Engineer: Which surface of the target does this minibinder cover? The target is a thioredoxin family protein from Flavobacteriaceae.

Target sequence: MNPFILVLLLATLSTSVSAQQINQEIKIEGNQPYMVGKIDLNGLTSNSYQSWYDTNHKAYEVDTKTLSSIKNELTKHKVLVFMGTWCGDSKREVPRFIKTLEAADFPMENLKIVAVDRRKEHYKKSPTGEEWGLSIKRVPTFIFYKDGKETNRIIESPIVSLEEDIKTIVTGSEYIPNYPKSLHFD

Starting binder: PEDFIEYFEAFHIYYVRQAPIFIEAIGGTEDPEERERLAEAFIEFEIRYQAQKDLYEWLRKDDDDQ

This is the structural model for those sequences.
Amino acid sequence: MNPFILVLLLATLSTSVSAQQINQEIKIEGNQPYMVGKIDLNGLTSNSYQSWYDTNHKAYEVDTKTLSSIKNELTKHKVLVFMGTWCGDSKREVPRFIKTLEAADFPMENLKIVAVDRRKEHYKKSPTGEEWGLSIKRVPTFIFYKDGKETNRIIESPIVSLEEDIKTIVTGSEYIPNYPKSLHFD
Amino acid sequence: PEDFIEYFEAFHIYYVRQAPIFIEAIGGTEDPEERERLAEAFIEFEIRYQAQKDLYEWLRKDDDDQ
Repeated sequence: MNPFILVLLLATLSTSVSAQQINQEIKIEGNQPYMVGKIDLNGLTSNSYQSWYDTNHKAYEVDTKTLSSIKNELTKHKVLVFMGTWCGDSKREVPRFIKTLEAADFPMENLKIVAVDRRKEHYKKSPTGEEWGLSIKRVPTFIFYKDGKETNRIIESPIVSLEEDIKTIVTGSEYIPNYPKSLHFD
Repeated sequence: PEDFIEYFEAFHIYYVRQAPIFIEAIGGTEDPEERERLAEAFIEFEIRYQAQKDLYEWLRKDDDDQ
């Protein structure tokens, strides 16, 4: 066994890991491509994603009165979003959610978006596993964190509106998301 | 573990213990095809670890914002 070959191989693989960071696409013949893993707004506003992103972002009318009352509290949170760029609910709600964050002057470094797979063997999973331990059963899911701990989450769509749901969550009021895990008799 | 923070801390301990063993197994494999398969499996492991480590560090940065 040649140890120089092993070291070179591992160094080459490490370089490949560093080069693959964001907006990875899965391409299946006869179907539209979709993204998996970490994504950003550059990815969502490019290629075939731009059409549904811009349409839903532009059409949404933000409730600025509700947001102005909670801007300071919202900026103390980090938000982790799981979505499928192939998923109708994600295509609708994620652009709207981003528009509400923009209207609140939310620091975008506190937003992270992870795209999940649609293939059966990887359904609603990221190739890099960010969903582990988070019980991501439906997309989109918007998870709010404060001081490193999950405070609550919006699952699939809001109960009242994006702005009212965000207000309830960030002010610490009782919020029961769609499809709660433990409502039933614990 | 019930949350991502606790999950990653356990995964970090697992990674620290398993990565050297995995590298040693690759180095000890004489068949070039098997060695390449093991190296590819290690890269997937490394990619998952680094992505989850980045998420963990991102979640913990609020200590620096105080």

Analyst: The binder's two helices cover the target's greasy N-terminal helix, a strand edge around K78 and L80, and loops around W132 and D147. Every structure and outcome here is computed, not measured.

Engineer: What does E2D+F4Y do to the binder?

Analyst: Predicted binding is about the same, so the starting design remains the parent sequence. Position 2 still only brushes the target, and tyrosine rests on target L134 as phenylalanine does, suggesting room for a hydroxyl.

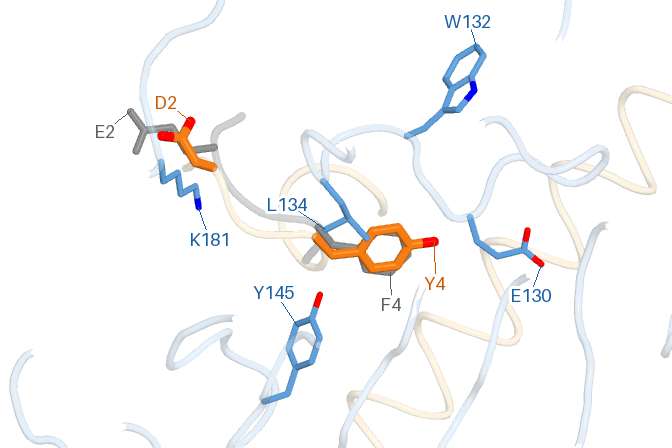
E2D+F4Y near target W132, L134 and K181, with old side chains gray, new ones orange and target residues blue. Here and below, any dashes link polar atoms that lie close in one sampled model; the discussion ignores those that don't recur across predictions.

Engineer: And I23A+D54S?

Analyst: It is expected neither to help nor to hurt, and is dropped. In the first helix, I23 grazes target L6 and L10, while alanine settles against target V7. Position 54 makes no lasting contact either way.

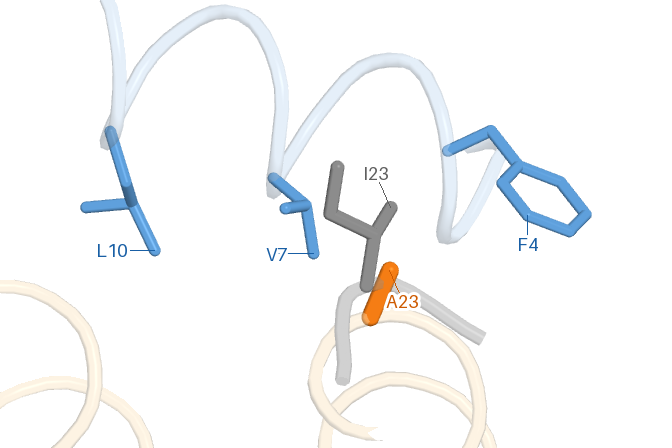
I23A beside target F4, V7 and L10.

Engineer: How does Y7I+K61A fare?

Analyst: It is about as likely to bind, by the model, so the parent sequence stays. Isoleucine keeps tyrosine's contact with target W132 and adds G133, so a ring seems optional there. Position 61 just skims target K78 with either residue.

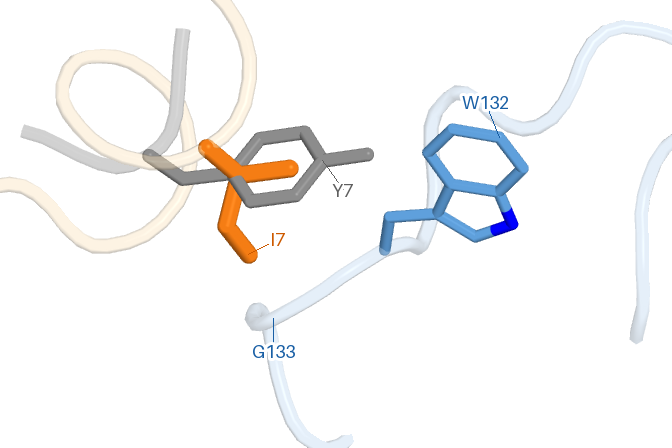
Y7I with target W132 and G133.

Engineer: What about I5F+K61Y?

Analyst: This is expected to be a stronger binder, and becomes the parent sequence. The contacts don't explain why: position 5 still only grazes target G148, position 61 only grazes target K78, and binder Q52 loses a hydrogen bond to target G129.

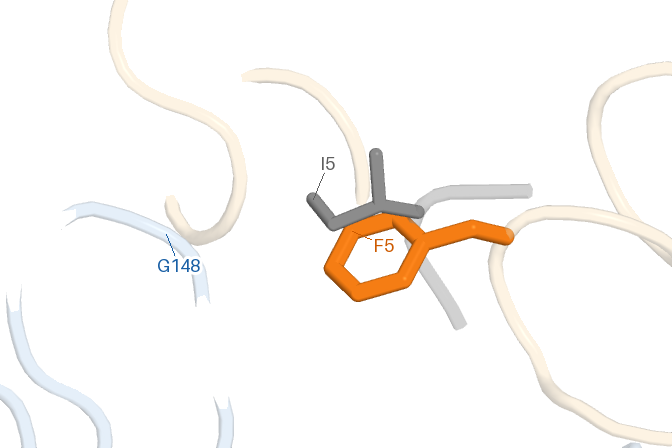
I5F beside target G148.

Engineer: What happens with F4L+A51L?

Analyst: It is predicted to diminish binding sharply, and is discarded. The variant cannot be placed reliably. In the parent sequence, F4 lies on target L134 and A51 against target T128. Losing the ring or crowding the alanine's spot could each be responsible.

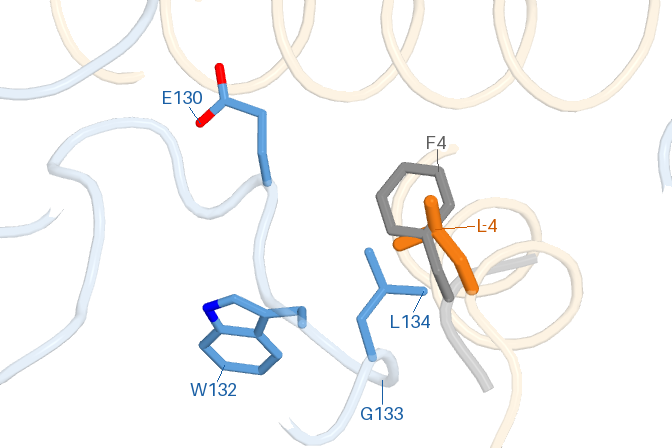
F4L overlaid on the earlier pose, near target E130, W132, G133 and L134.

Engineer: And W58A+L59K, in the second helix?

Analyst: This variant is far less likely to bind, by the model, and is rejected. No trustworthy pose emerges. W58 ordinarily spreads over target K78, N110, L111 and K112 and hydrogen-bonds to the target's E109 backbone, while L59 meets target Y145. Removing the broad ring and adding charge beside it plausibly dismantles this patch.

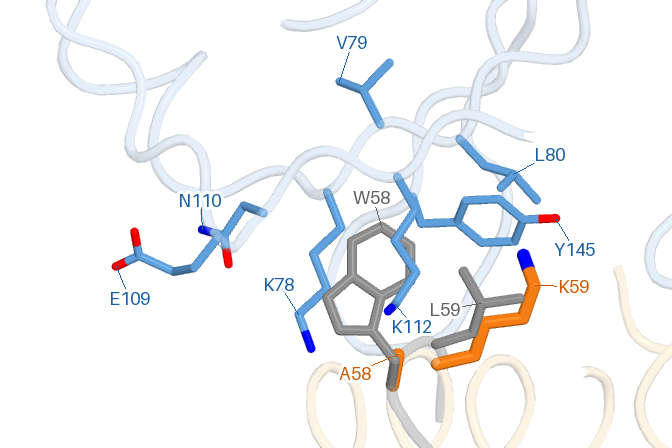
W58A+L59K overlaid on the earlier pose, with target K78, E109, N110, K112 and Y145.

Engineer: How about E2F+Y7F?

Analyst: The pair is expected to help, and both changes carry forward. Where E2 has no stable contact, phenylalanine lightly touches target G148, K149 and E150. F7 sits more loosely on target W132 than tyrosine does. Such faint contacts leave the gain unexplained.

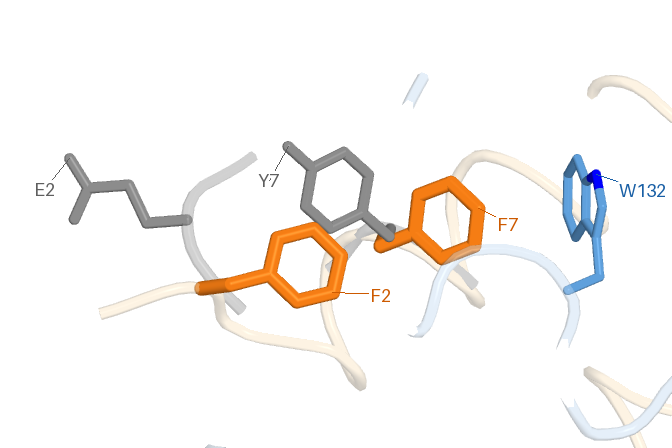
E2F+Y7F near target W132, with the old binder overlaid on the new pose.

Engineer: What comes of F5W+F42Y?

Analyst: Expect a much weaker binder, by the model; the parent sequence stands. F5 by now rests on target D147 and G148, but tryptophan loses that hold. Y42 gains contact with target L10, yet the pose shifts and binder F4 loses its backbone hydrogen bond to target G148. The larger ring at 5 may fit poorly, though it isn't tested alone.

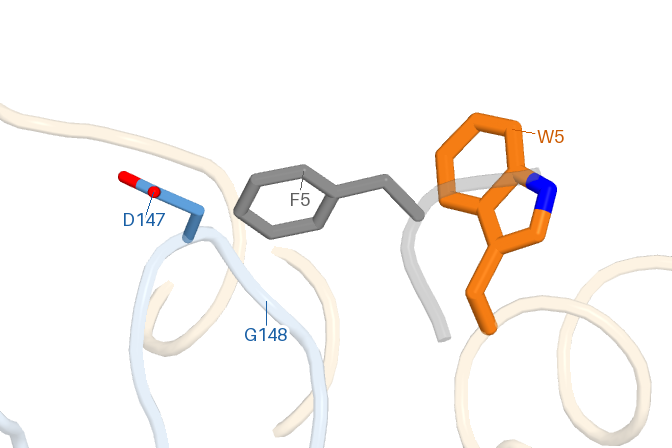
F5W near target D147 and G148.

Engineer: And I47T+Q52H?

Analyst: It is predicted to boost binding, giving a new parent sequence. Threonine touches target T128 as isoleucine does. Histidine keeps glutamine's packing and backbone hydrogen bond with target W132 and also reaches E130; a flat, polar ring may suit this loop. Binder F2 also gains a backbone hydrogen bond with target E150. Neither change can take sole credit.

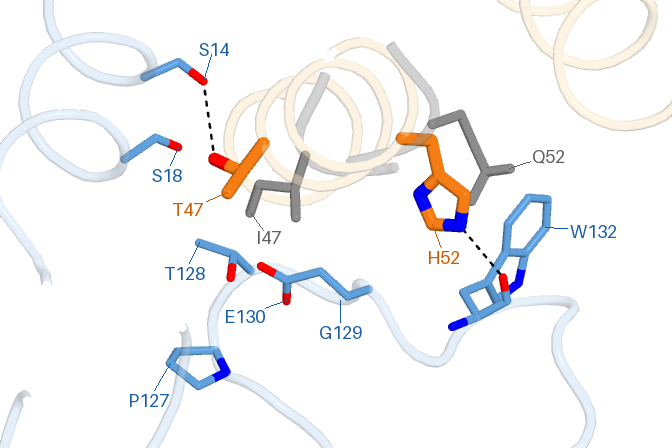
I47T+Q52H with target T128, G129, E130 and W132.

Engineer: What does V16L+E46Q do?

Analyst: Predicted binding hardly moves, and the variant is set aside. Position 16 stays off the interface. Glutamine gives up E46's contact with target S14, which therefore looks dispensable.

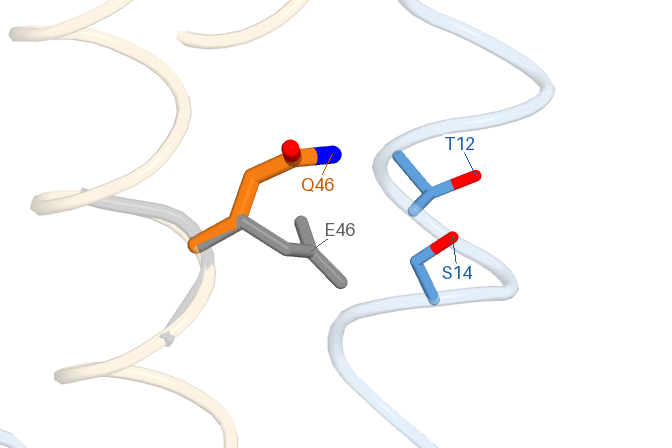
E46Q near target T12 and S14.

Engineer: What about H52Q+W58H?

Analyst: It is expected to hurt badly, so neither change is kept. The model finds no dependable placement. Glutamine serves at 52 in earlier designs, so suspicion falls on 58, where histidine is probably too small to span target K78 to L80 and N110 to K112 as tryptophan does.

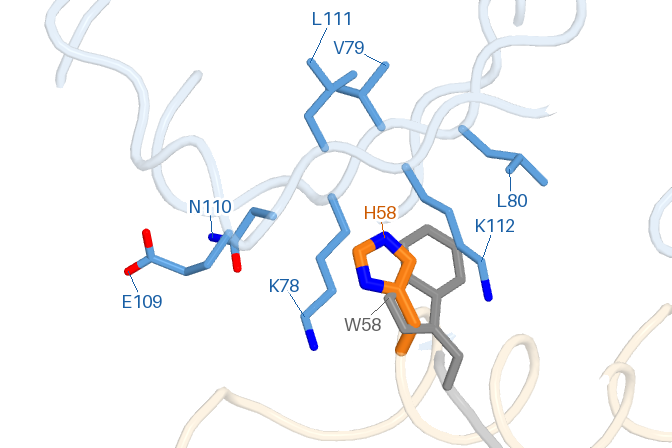
W58H with target K78, L80, E109, N110 and K112.

Engineer: And F11V+F42M?

Analyst: No real difference in binding is predicted, and the parent sequence holds. Valine loosens F11's contact with target W132, and methionine loses F42's with target L10. Neither ring appears essential.

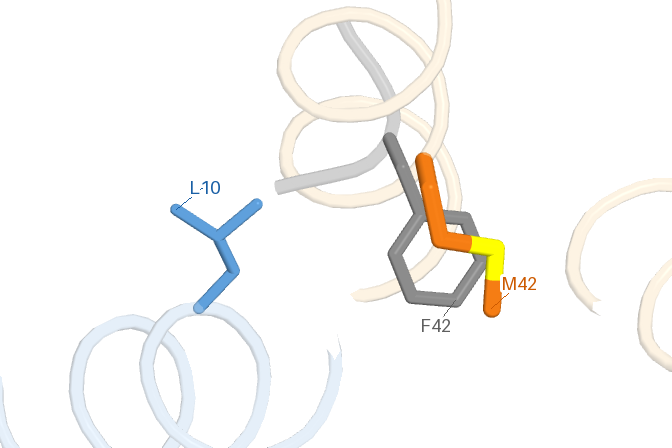
F42M near target L10.

Engineer: How does F4Y+I43L compare?

Analyst: It is expected to bind about equally well, and isn't adopted. Y4 retains contact with target L134 and the backbone bond to G148, and adds Y145. Leucine loses I43's contact with target L13. Position 4 again accepts either ring.

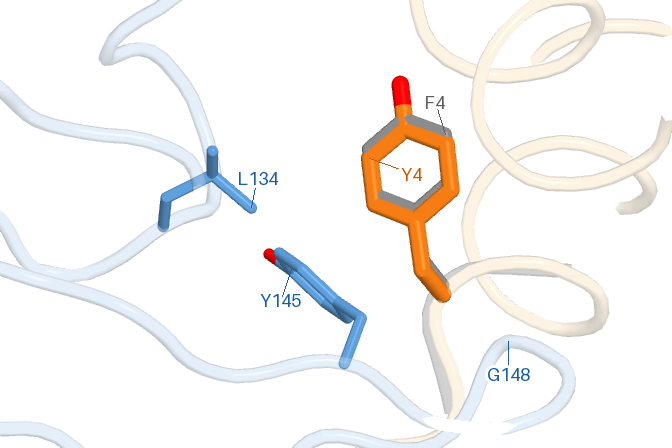
F4Y with target L134, Y145 and G148.

Engineer: What happens with F2K+W58D?

Analyst: Binding becomes far less likely, by the model, so the variant is dropped. Its pose is too uncertain to read. Charges replace the rings that cover target L134 and the K78 patch. Aspartate might seem suited to the target's lysines, but it probably cannot replace tryptophan's broad packing.

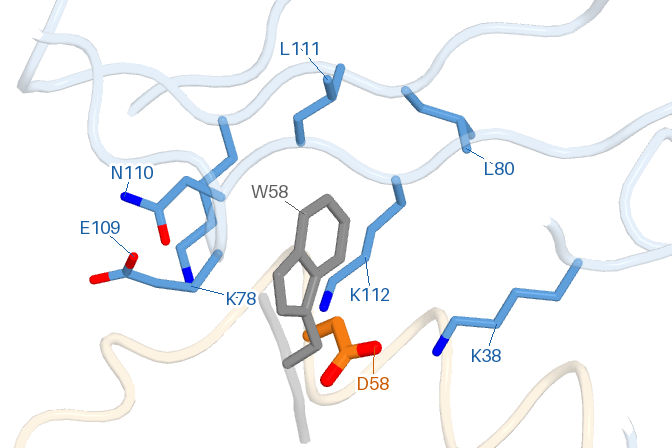
W58D with target K38, K78, L80 and K112.

Engineer: And E46S+A51E?

Analyst: This is expected to be a far weaker binder, and is not retained. Serine loses contact with target S14, as glutamine does without penalty, which points toward position 51. Where alanine nestles against target T128 and E130, glutamate forms a salt bridge with target K38 but sits near E130's negative charge. Repulsion or crowding may outweigh the bridge.

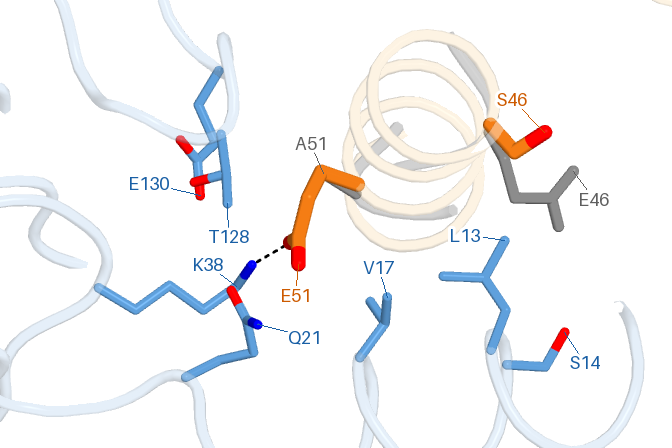
E46S+A51E with target S14, K38, T128 and E130.

Engineer: What about H52M+Y61K?

Analyst: It is predicted to diminish binding, so the parent sequence stays. Methionine still touches target W132 but loses histidine's backbone hydrogen bond there and its contact with E130. Lysine loses the backbone hydrogen bond that Y61 now makes with target K78. Either loss could matter.

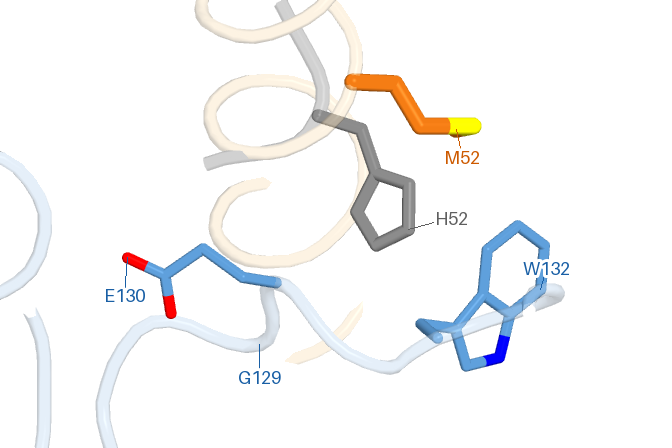
H52M with target G129, E130 and W132.

Engineer: Which design comes out best overall?

Analyst: The one carrying E2F+I5F+Y7F+I47T+Q52H+K61Y. It is expected to be a much stronger binder than the start, with a confidently modelled interface.

Its sequence: PFDFFEFFEAFHIYYVRQAPIFIEAIGGTEDPEERERLAEAFIEFETRYQAHKDLYEWLRYDDDDQ

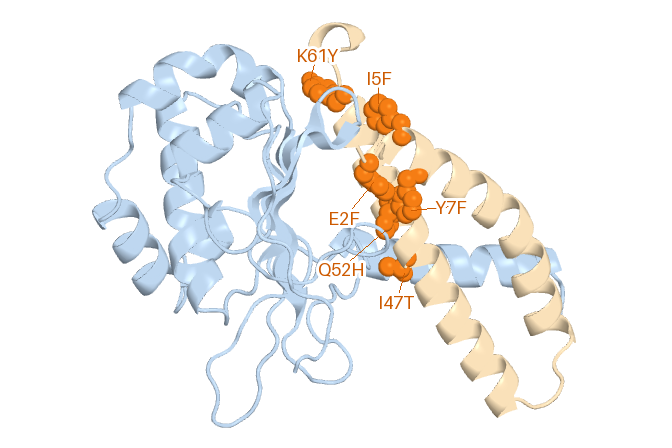
The final complex, with the target pale blue, the binder pale orange and changed side chains as orange spheres.

Engineer: So what does this target want from a binder?

Analyst: Changes come in pairs, so single positions are judged by inference. The predictions favor tryptophan at binder 58 over the target's K78 patch, flanked by L55, L59 and Y61. They favor a small residue at 51 against target T128 and E130, and a polar one at 52, ideally histidine, that hydrogen-bonds to the target's W132 backbone.

At the binder's N-terminus, they favor phenylalanine at 2 and 5 and phenylalanine or tyrosine at 4, covering target L134 and the turn at G148, with a hydrophobic residue at 7 against target W132. Contacts with the target's N-terminal helix look more forgiving. The models argue against shrinking 58, putting bulk or negative charge at 51 and, more tentatively, leucine at 4 or tryptophan at 5.